# Mutating a nanobody against a dienelactone hydrolase family protein

The target, a dienelactone hydrolase family protein: MADLVTSSGCAAAAIDGPFHGERVASPLTPTEYQGRMAAEGLGQVLDRMADDWVATCDALAGAGIADRTRQAYFGLSMGTRFGLAAARALGPELKCAVFGKFGTQSIINPGLHAPDRVLNDASAITAPVLFHLQWDDEVFPRSGQLRLFDAFASPDKELHGFAGGHRRTPEHAPAIWYTFINRHIV

The starting nanobody, numbered sequentially rather than by an antibody scheme: QVQLQESGGGLVQAGSSLRLACAATGSGIIFNIMGWYRQAPGKQRGMVAIIFIGGIPRYADSVKGRFTISRDNAKNTVYLQMNSLKPEDTATYYCHAELILGRGGGALIDFYWGQGTQVTVSS

A model of the two together, with the target as the first chain:
């Protein structure tokens, strides 16, 4: 129970962590992501986000702060959309990734999904993967999420499915994410 | 280069106390999470206690009420006060830190480990 708060705090800090304000003006809202993707083309946005992640990691490694062999990725929903491209670009030294609540279809904005790109990026990811699936996800249909999970090349992948819609996060789910990450960083 | 340096381990009798310290050197970065993990022979490394940058601690069930974690951001140091030590607390204790980089709704987590300090609790 206490570990759920710790894991949730780690995941929450990752989304709103202390570096967000200093490295970017503000995190993009879902509407702002949609607008940028529509204006620039989804493939170009994904490539730029992946390039930005790699450049940030390389700069920190050059400063002696970060080590590409001791990193894990976490992101659900929009964090999976960009995270697939990022994890592919970070390459096989990535220790693990947690993805979920995302798939090859989007009911709310069909023009902003790219199933071929999603599957191609996933097929290049060999790091261990945990996938968090909400069974009744009304934004990203279950069949598309399962197709994404199947595409991961990782020999070590796990699927955790829970009842409920897109925004539902079971109270114990953060502990599951944290336990998975810790298992792969030790 | 960022390095985590542990101190304060040793051999003590059951019921005694020890205080571990871990100083982060090589950068002025304040880590999002600092903490302690431990590993006994033949077992997996497991979380003992962690503390967030804002000072909120978390503990493994096996140490709640006996161990207290704290951090001093000005000294870039984390402490573990270990009271009422038991033989089953015998392990190598590793300092741990996490730097969290957020972007685009996701995060990259960078992990740091110390070399470990031995704690042995005799009956």

All structures and binding effects here are computed, not measured, and may be mistaken.

## 1. What do Gly102Asp and Gly106Glu do to the starting design?

They cause a large predicted loss. Both CDR3 glycines lie lightly against the target's Trp53, and Gly106 also skims Tyr73, Phe74, Gly75 and Gly79. The mutant cannot be placed reliably, perhaps because acidic side chains are hard to fit against this mostly nonpolar surface.

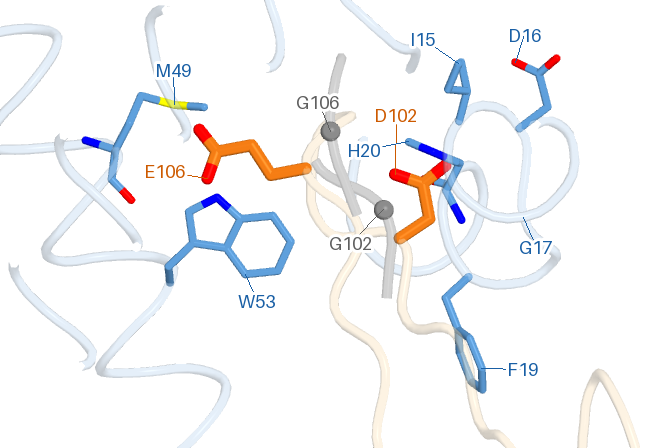
Gly102Asp and Gly106Glu, overlaid on the earlier pose near target Phe19, Met49 and Trp53, with old side chains gray, new ones orange and target residues blue. Dashes in these pictures mark polar contacts in a single prediction; the text goes by what most predictions agree on, which may be fewer bonds.

## 2. How does a mutant with Leu99His and Gly105Arg compare?

It is a poorer predicted binder. In CDR3, His99 gives up leucine's faint contact with target Ile65, while Arg105 leans on target Tyr33 and Met78 where glycine only brushed the surface. The nanobody moves, and its Arg45, Arg103 and Trp113 lose interactions, which may outweigh that addition.

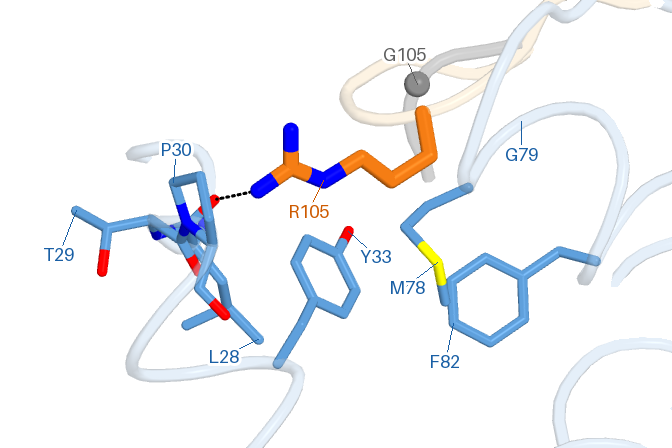
Gly105Arg beside target Tyr33, Met78 and Phe82.

## 3. What follows from Arg58Asn with Gly102Arg?

The modelled interface improves, and this mutant becomes the incumbent. In CDR2, Arg58 had no lasting contact, but in the adjusted pose the shorter Asn58 hydrogen-bonds to the target backbone at Val5 and Thr6. Arg102 only grazes target Ala14, Pro27 and Trp53. The new bonds are a plausible cause, though neither mutation is tested alone.

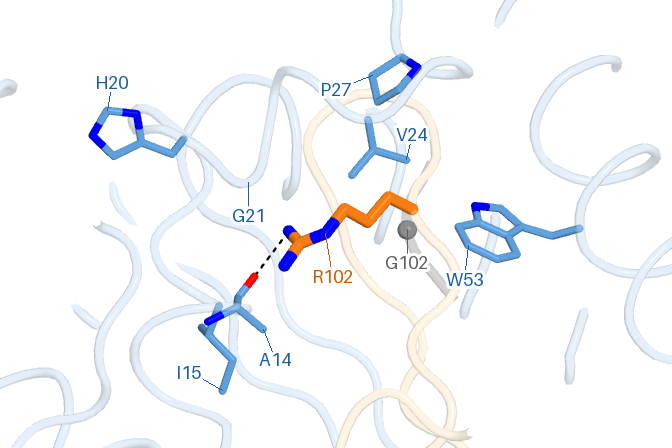
Gly102Arg near target Ala14, Pro27 and Trp53.

## 4. How does the incumbent respond to Glu98Ile and Arg103Ile?

The mutant is far inferior by the score, with no dependable binding position. In CDR3, Glu98 had no regular partner on the target, but Arg103 lay against Met49 and Trp53, formed a salt bridge with Asp52 and hydrogen-bonded to Thr56. Isoleucine can supply neither polar interaction, although the mutation at 98 may also matter.

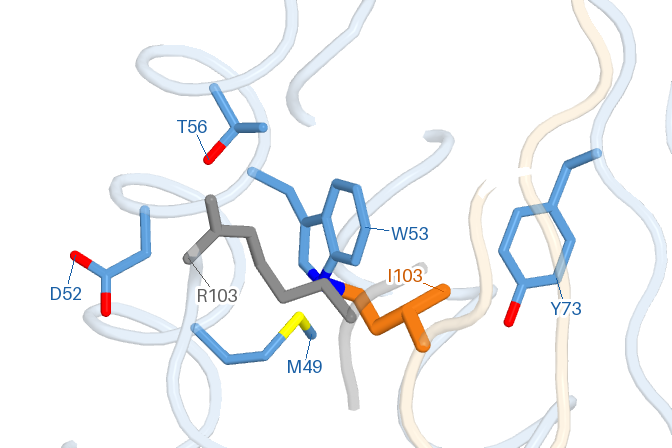
Arg103Ile with target Met49, Asp52, Trp53 and Thr56.

## 5. What comes of Asn58Met and Ala107Trp?

Predicted binding is about unchanged, and the incumbent stays. Met58 loses asparagine's hydrogen bonds to the target. In CDR3, Trp107 keeps the main-chain bond to target Phe74 and adds side-chain contact with Val5 and Phe74. The two effects may cancel, and position 107 appears to have room for bulk.

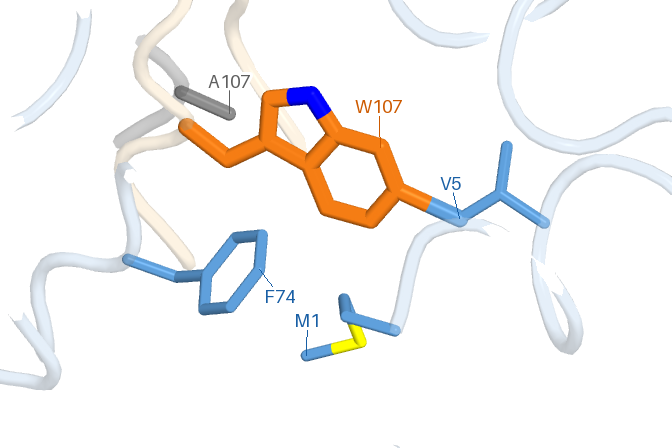
Ala107Trp next to target Met1, Val5 and Phe74.

## 6. Where do Asn58Phe and Arg102Gly lead?

They lead to a predicted loss. Phe58 trades the hydrogen bonds for contact with target Gly9, Cys10 and Ala13, and Gly102 skims the target loop from Val24 to Pro27. As the nanobody resettles, its Arg103 fits less closely against target Asp52. The new ring's nonpolar contact seems not to cover these costs.

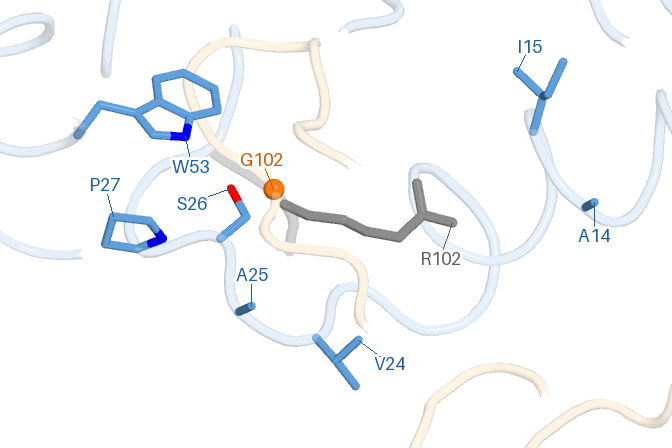
Arg102Gly with target Val24, Ala25, Ser26 and Pro27.

## 7. What is the effect of Glu98Val and Arg102Ser?

The modelled interface deteriorates sharply. Neither glutamate nor valine at 98 holds on to the target, and Ser102 keeps only arginine's slight touch on target Trp53. The binder moves, and its Phe111 leaves target Ala72. These contacts explain little of so large a loss; Glu98 might help shape CDR3 from within.

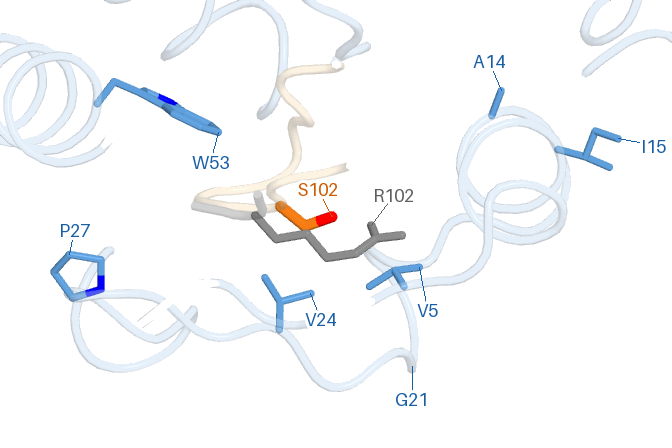
Arg102Ser near target Ala14, Pro27 and Trp53.

## 8. How do Phe52Trp and Leu108Phe fare?

The mutant is a much poorer predicted binder. CDR2 position 52 has no persistent target contact with either ring. In CDR3, Leu108 nestled among target Trp53, Gln71, Tyr73 and Leu90; phenylalanine leaves Gln71 and reaches Ala86 and Leu94. The binder's Arg103 slips off target Met49, suggesting that the larger ring displaces the loop.

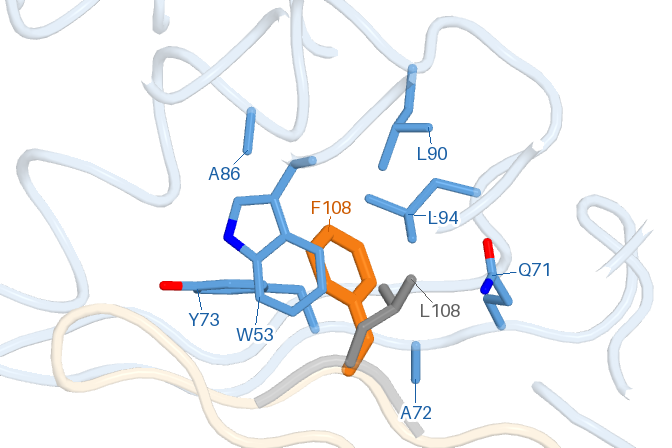
Leu108Phe among target Trp53, Tyr73, Ala86, Leu90 and Leu94.

## 9. What happens with Leu108Pro and Ile109Thr?

A large predicted loss follows, and no trustworthy complex emerges. Leu108 filled a largely hydrophobic pocket, and neighboring Ile109 paired its backbone with that of target Ala72. Proline is shorter than leucine and suits an extended strand poorly, so it could spoil both interactions. Threonine's share cannot be separated.

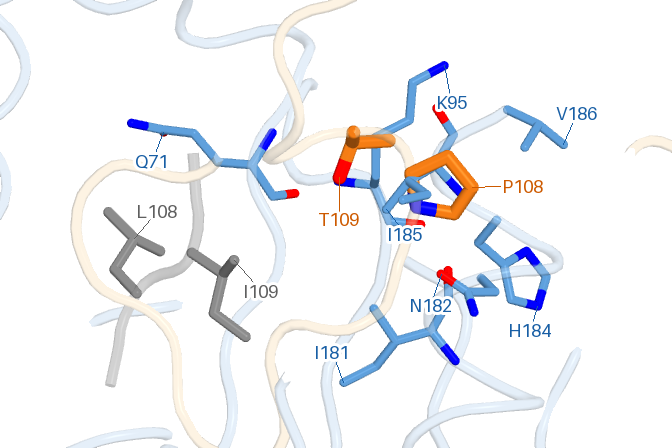
Leu108Pro and Ile109Thr, overlaid on the earlier pose, with target Gln71, Lys95, Ile181 and Ile185.

## 10. What do Leu101Ile and Gly106Lys bring?

They make the mutant far inferior by the score. CDR3's Leu101 rested on target Trp53 and Leu60, but the nanobody now docks differently, with Ile101 against target Arg23 and Lys106 finding no stable partner. A long, charged side chain may not fit where glycine lay, and isoleucine's branching could also disturb the loop.

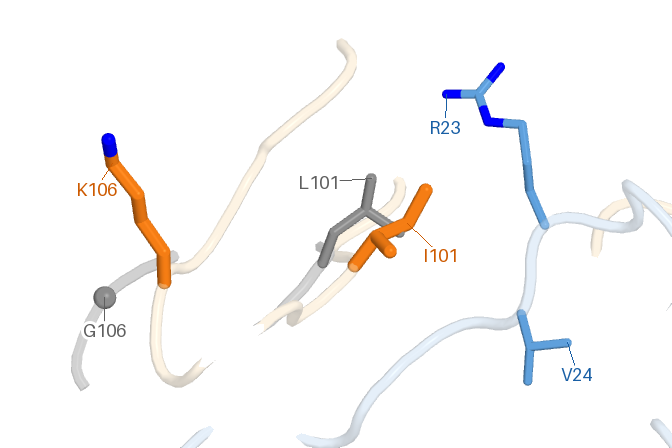
Leu101Ile and Gly106Lys near target Arg23 and Val24, with the old binder overlaid on the new pose.

## 11. How does the interface take Gly106Pro and Asp110Glu?

It deteriorates badly in the model. Pro106 meets target Tyr73 and Gly79. Glu110, also in CDR3, keeps aspartate's hydrogen bond to target Gln71, adds one to the Asp67 backbone and reaches Ala66 and Arg70. However, the binder moves and its Arg103 loses target Met49 and the Asp52 salt bridge, so the local additions seem to cost an anchor.

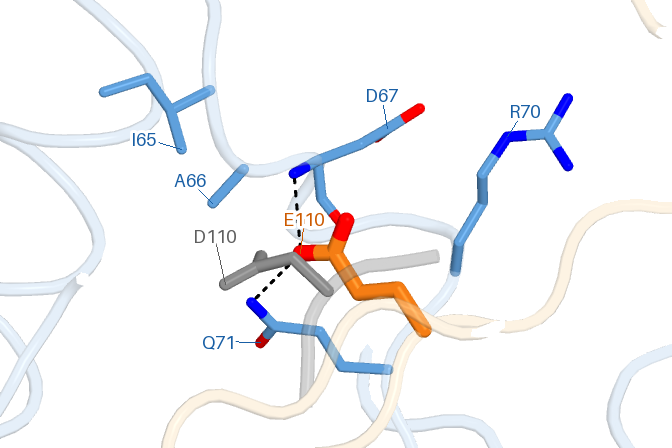
Asp110Glu with target Ala66, Asp67, Arg70 and Gln71.

## 12. What results from Ile33Thr and Gly106Phe?

The result is a much poorer predicted binder. In CDR1, Thr33 drops a faint contact with target Ala11. Phe106 pushes in among target Pro30, Trp53, Tyr73 and Phe82, a chemically suitable setting. Yet the binder's Arg103 abandons target Met49 and Asp52 for the Pro27 backbone, so the ring may fit only by rearranging CDR3.

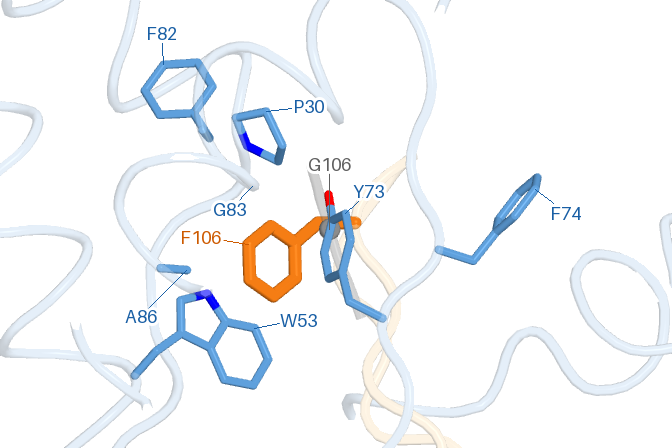
Gly106Phe among target Pro30, Trp53, Tyr73 and Phe82.

## 13. How do Asn58His and Phe111Leu compare with the incumbent?

Together they are inferior by the score. His58 merely brushes target Gly9, without asparagine's hydrogen bonds. Late in CDR3, Leu111 keeps the backbone bond to target Arg70 and contact with Ile185, but misses Gln71, Ala72 and Ile181. Leucine probably underfills this site, and new contacts from the binder's Asp110 and Tyr112 do not appear to compensate.

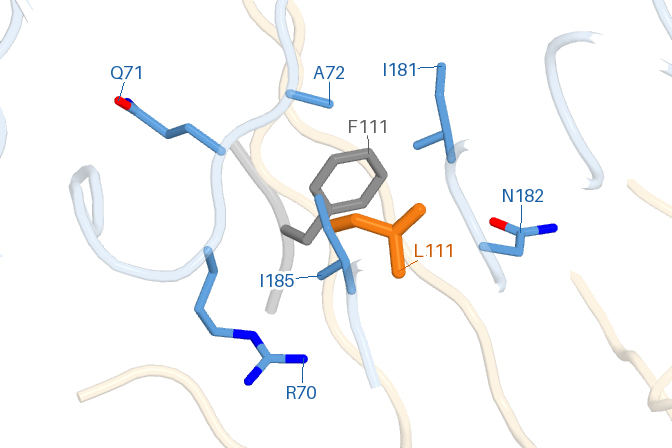
Phe111Leu between target Arg70, Ala72, Ile181 and Ile185.

## 14. What changes with Arg102Gly and Arg103Gly?

The modelled interface deteriorates. Position 102 touches the target lightly either way, but Gly103 forfeits the salt bridge to target Asp52, the hydrogen bond to Thr56 and the contact with Met49. That is the likeliest cause, though added flexibility may contribute. The loss is milder than with Glu98Ile and Arg103Ile, which again raises suspicion about position 98.

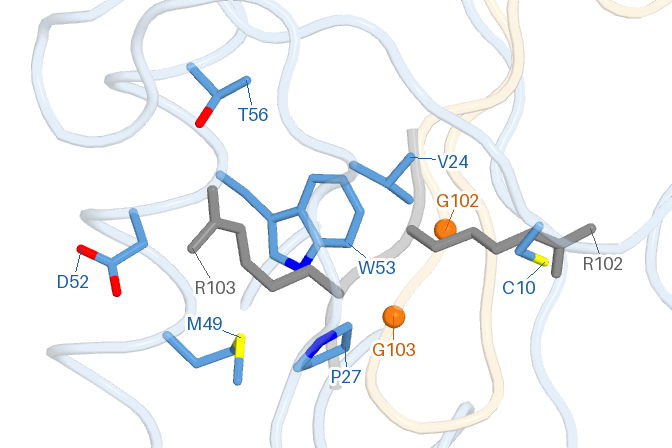
Arg102Gly and Arg103Gly near target Pro27, Asp52, Trp53 and Thr56.

## 15. What do Leu108Trp and Tyr112Met produce?

They produce a large predicted loss, with no reliable placement on the target. Tryptophan may be too big for the pocket that Leu108 occupies, as phenylalanine seemed to be. At the end of CDR3, methionine also removes the tyrosine that lay against target Ile65 and hydrogen-bonded to its backbone.

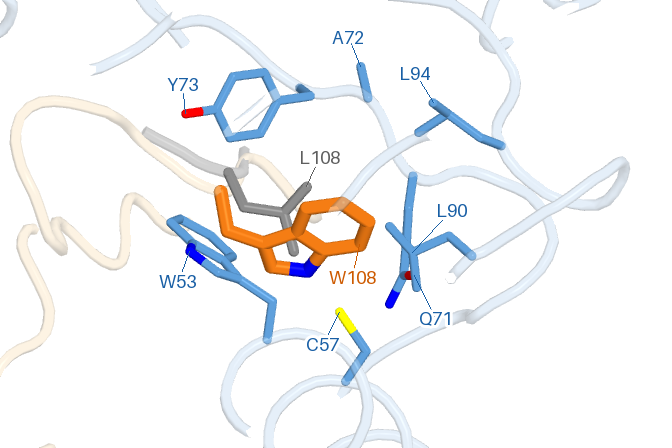
Leu108Trp with target Trp53, Tyr73, Leu90 and Leu94.

## 16. How does a mutant with Gly106Leu and Asp110Leu perform?

It is a poorer predicted binder. Leu106 presses against target Trp53, Tyr73, Gly79 and Phe82, while Leu110 swaps a hydrogen bond to target Gln71 for packing against Ala66 and Gln71. The nanobody gains some contacts as it moves, but its Phe111 leaves target Ala72 and Ile181. Bulk at 106 may again be unseating the loop.

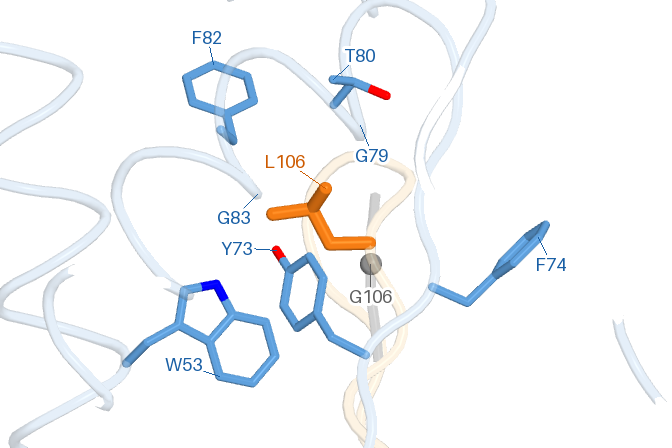
Gly106Leu among target Trp53, Tyr73, Gly79 and Phe82.

## 17. What is the outcome of Pro57Thr and Ala107Leu?

The mutant is superior by the score and becomes the incumbent. CDR2 position 57 has no regular target contact before or after. Leu107 retains the backbone bond to target Phe74 and, in a shifted pose, meets Cys10. This extra nonpolar contact may help, although replacing the proline could act indirectly by relaxing CDR2.

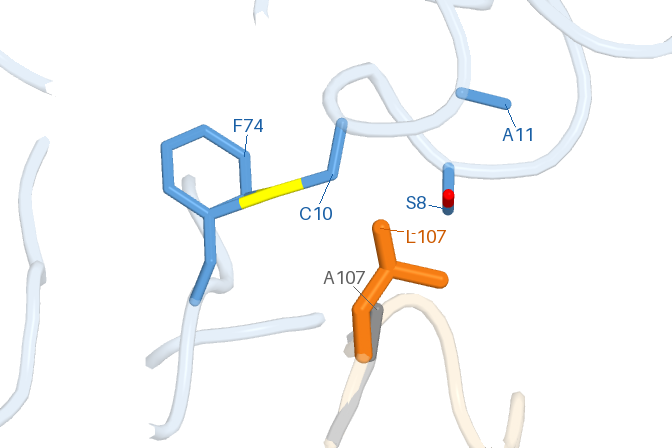
Ala107Leu with target Ser8, Cys10, Ala11 and Phe74.

## 18. What do Arg102Ser and Asp110Pro do together?

They bring a predicted gain, and both are kept. Where arginine only skimmed the surface, Ser102 hydrogen-bonds to the target backbone at Ala11 and Ala25. Pro110 gives up the bond to target Gln71 but sits against Ala66 and Gln71, possibly stiffening CDR3. The binder's Ile50 and Ile56 gain contacts, while Leu101 and Leu108 lose some. Ser102 made no such bonds alongside Glu98Val, so its value probably depends on context.

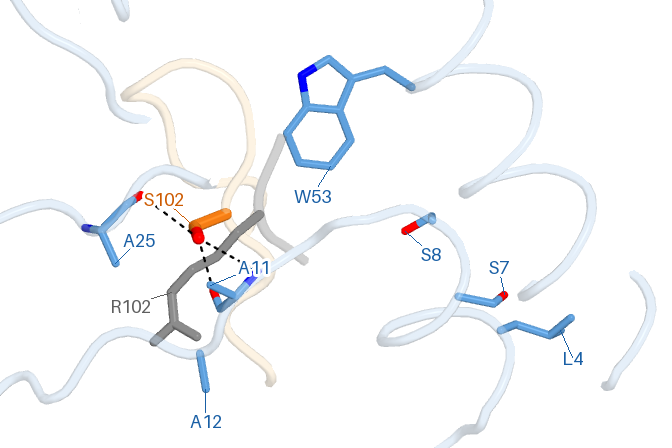
Arg102Ser near target Ala11, Ala25 and Trp53.

## Which design ranks highest, and what does this target want?

The best design carries Pro57Thr, Arg58Asn, Gly102Ser, Ala107Leu and Asp110Pro. It is far superior to the start by the score, with a confidently modelled interface.

Its sequence: QVQLQESGGGLVQAGSSLRLACAATGSGIIFNIMGWYRQAPGKQRGMVAIIFIGGITNYADSVKGRFTISRDNAKNTVYLQMNSLKPEDTATYYCHAELILSRGGGLLIPFYWGQGTQVTVSS

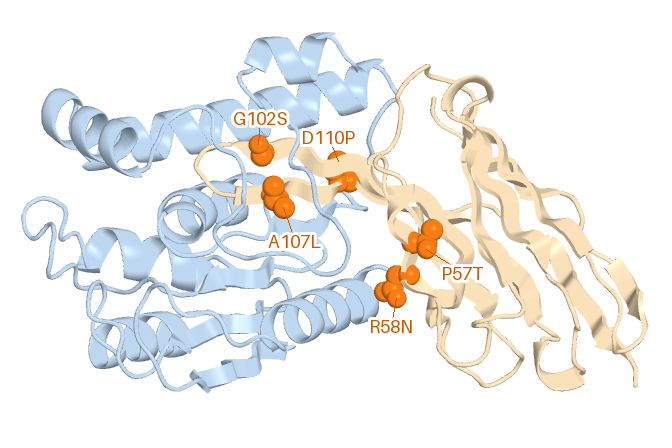
The final complex, with the target pale blue, the nanobody pale orange and side chains that differ from the start as orange spheres.

The predictions favor a CDR3 that runs along the target's strand, with binder positions 107, 109 and 111 bonding backbone to backbone with Phe74, Ala72 and Arg70. Around this, they favor leucine at 107 against target Phe19, Val24 and Phe74, leucine at 108 beside Trp53, and phenylalanine at 111 against Ile185. Arginine at 103 supplies the charge for target Asp52. The binder's Tyr112 holds target Ile65, while framework Tyr37, Arg45 and Trp113 cover the target's C-terminal end.

Serine at 102 and proline at 110 are favored as a pair in this setting. Asn58 arrived with a predicted gain, but its hydrogen bonds are not seen in the final model.

The predictions argue against replacing Gly106, putting a ring at 108, shrinking Phe111, removing Arg103 or making Glu98 hydrophobic. Because mutations came in pairs, each warning is an inference. The recurring lesson is that new local contacts often accompany a predicted loss when they pull existing anchors away from the target.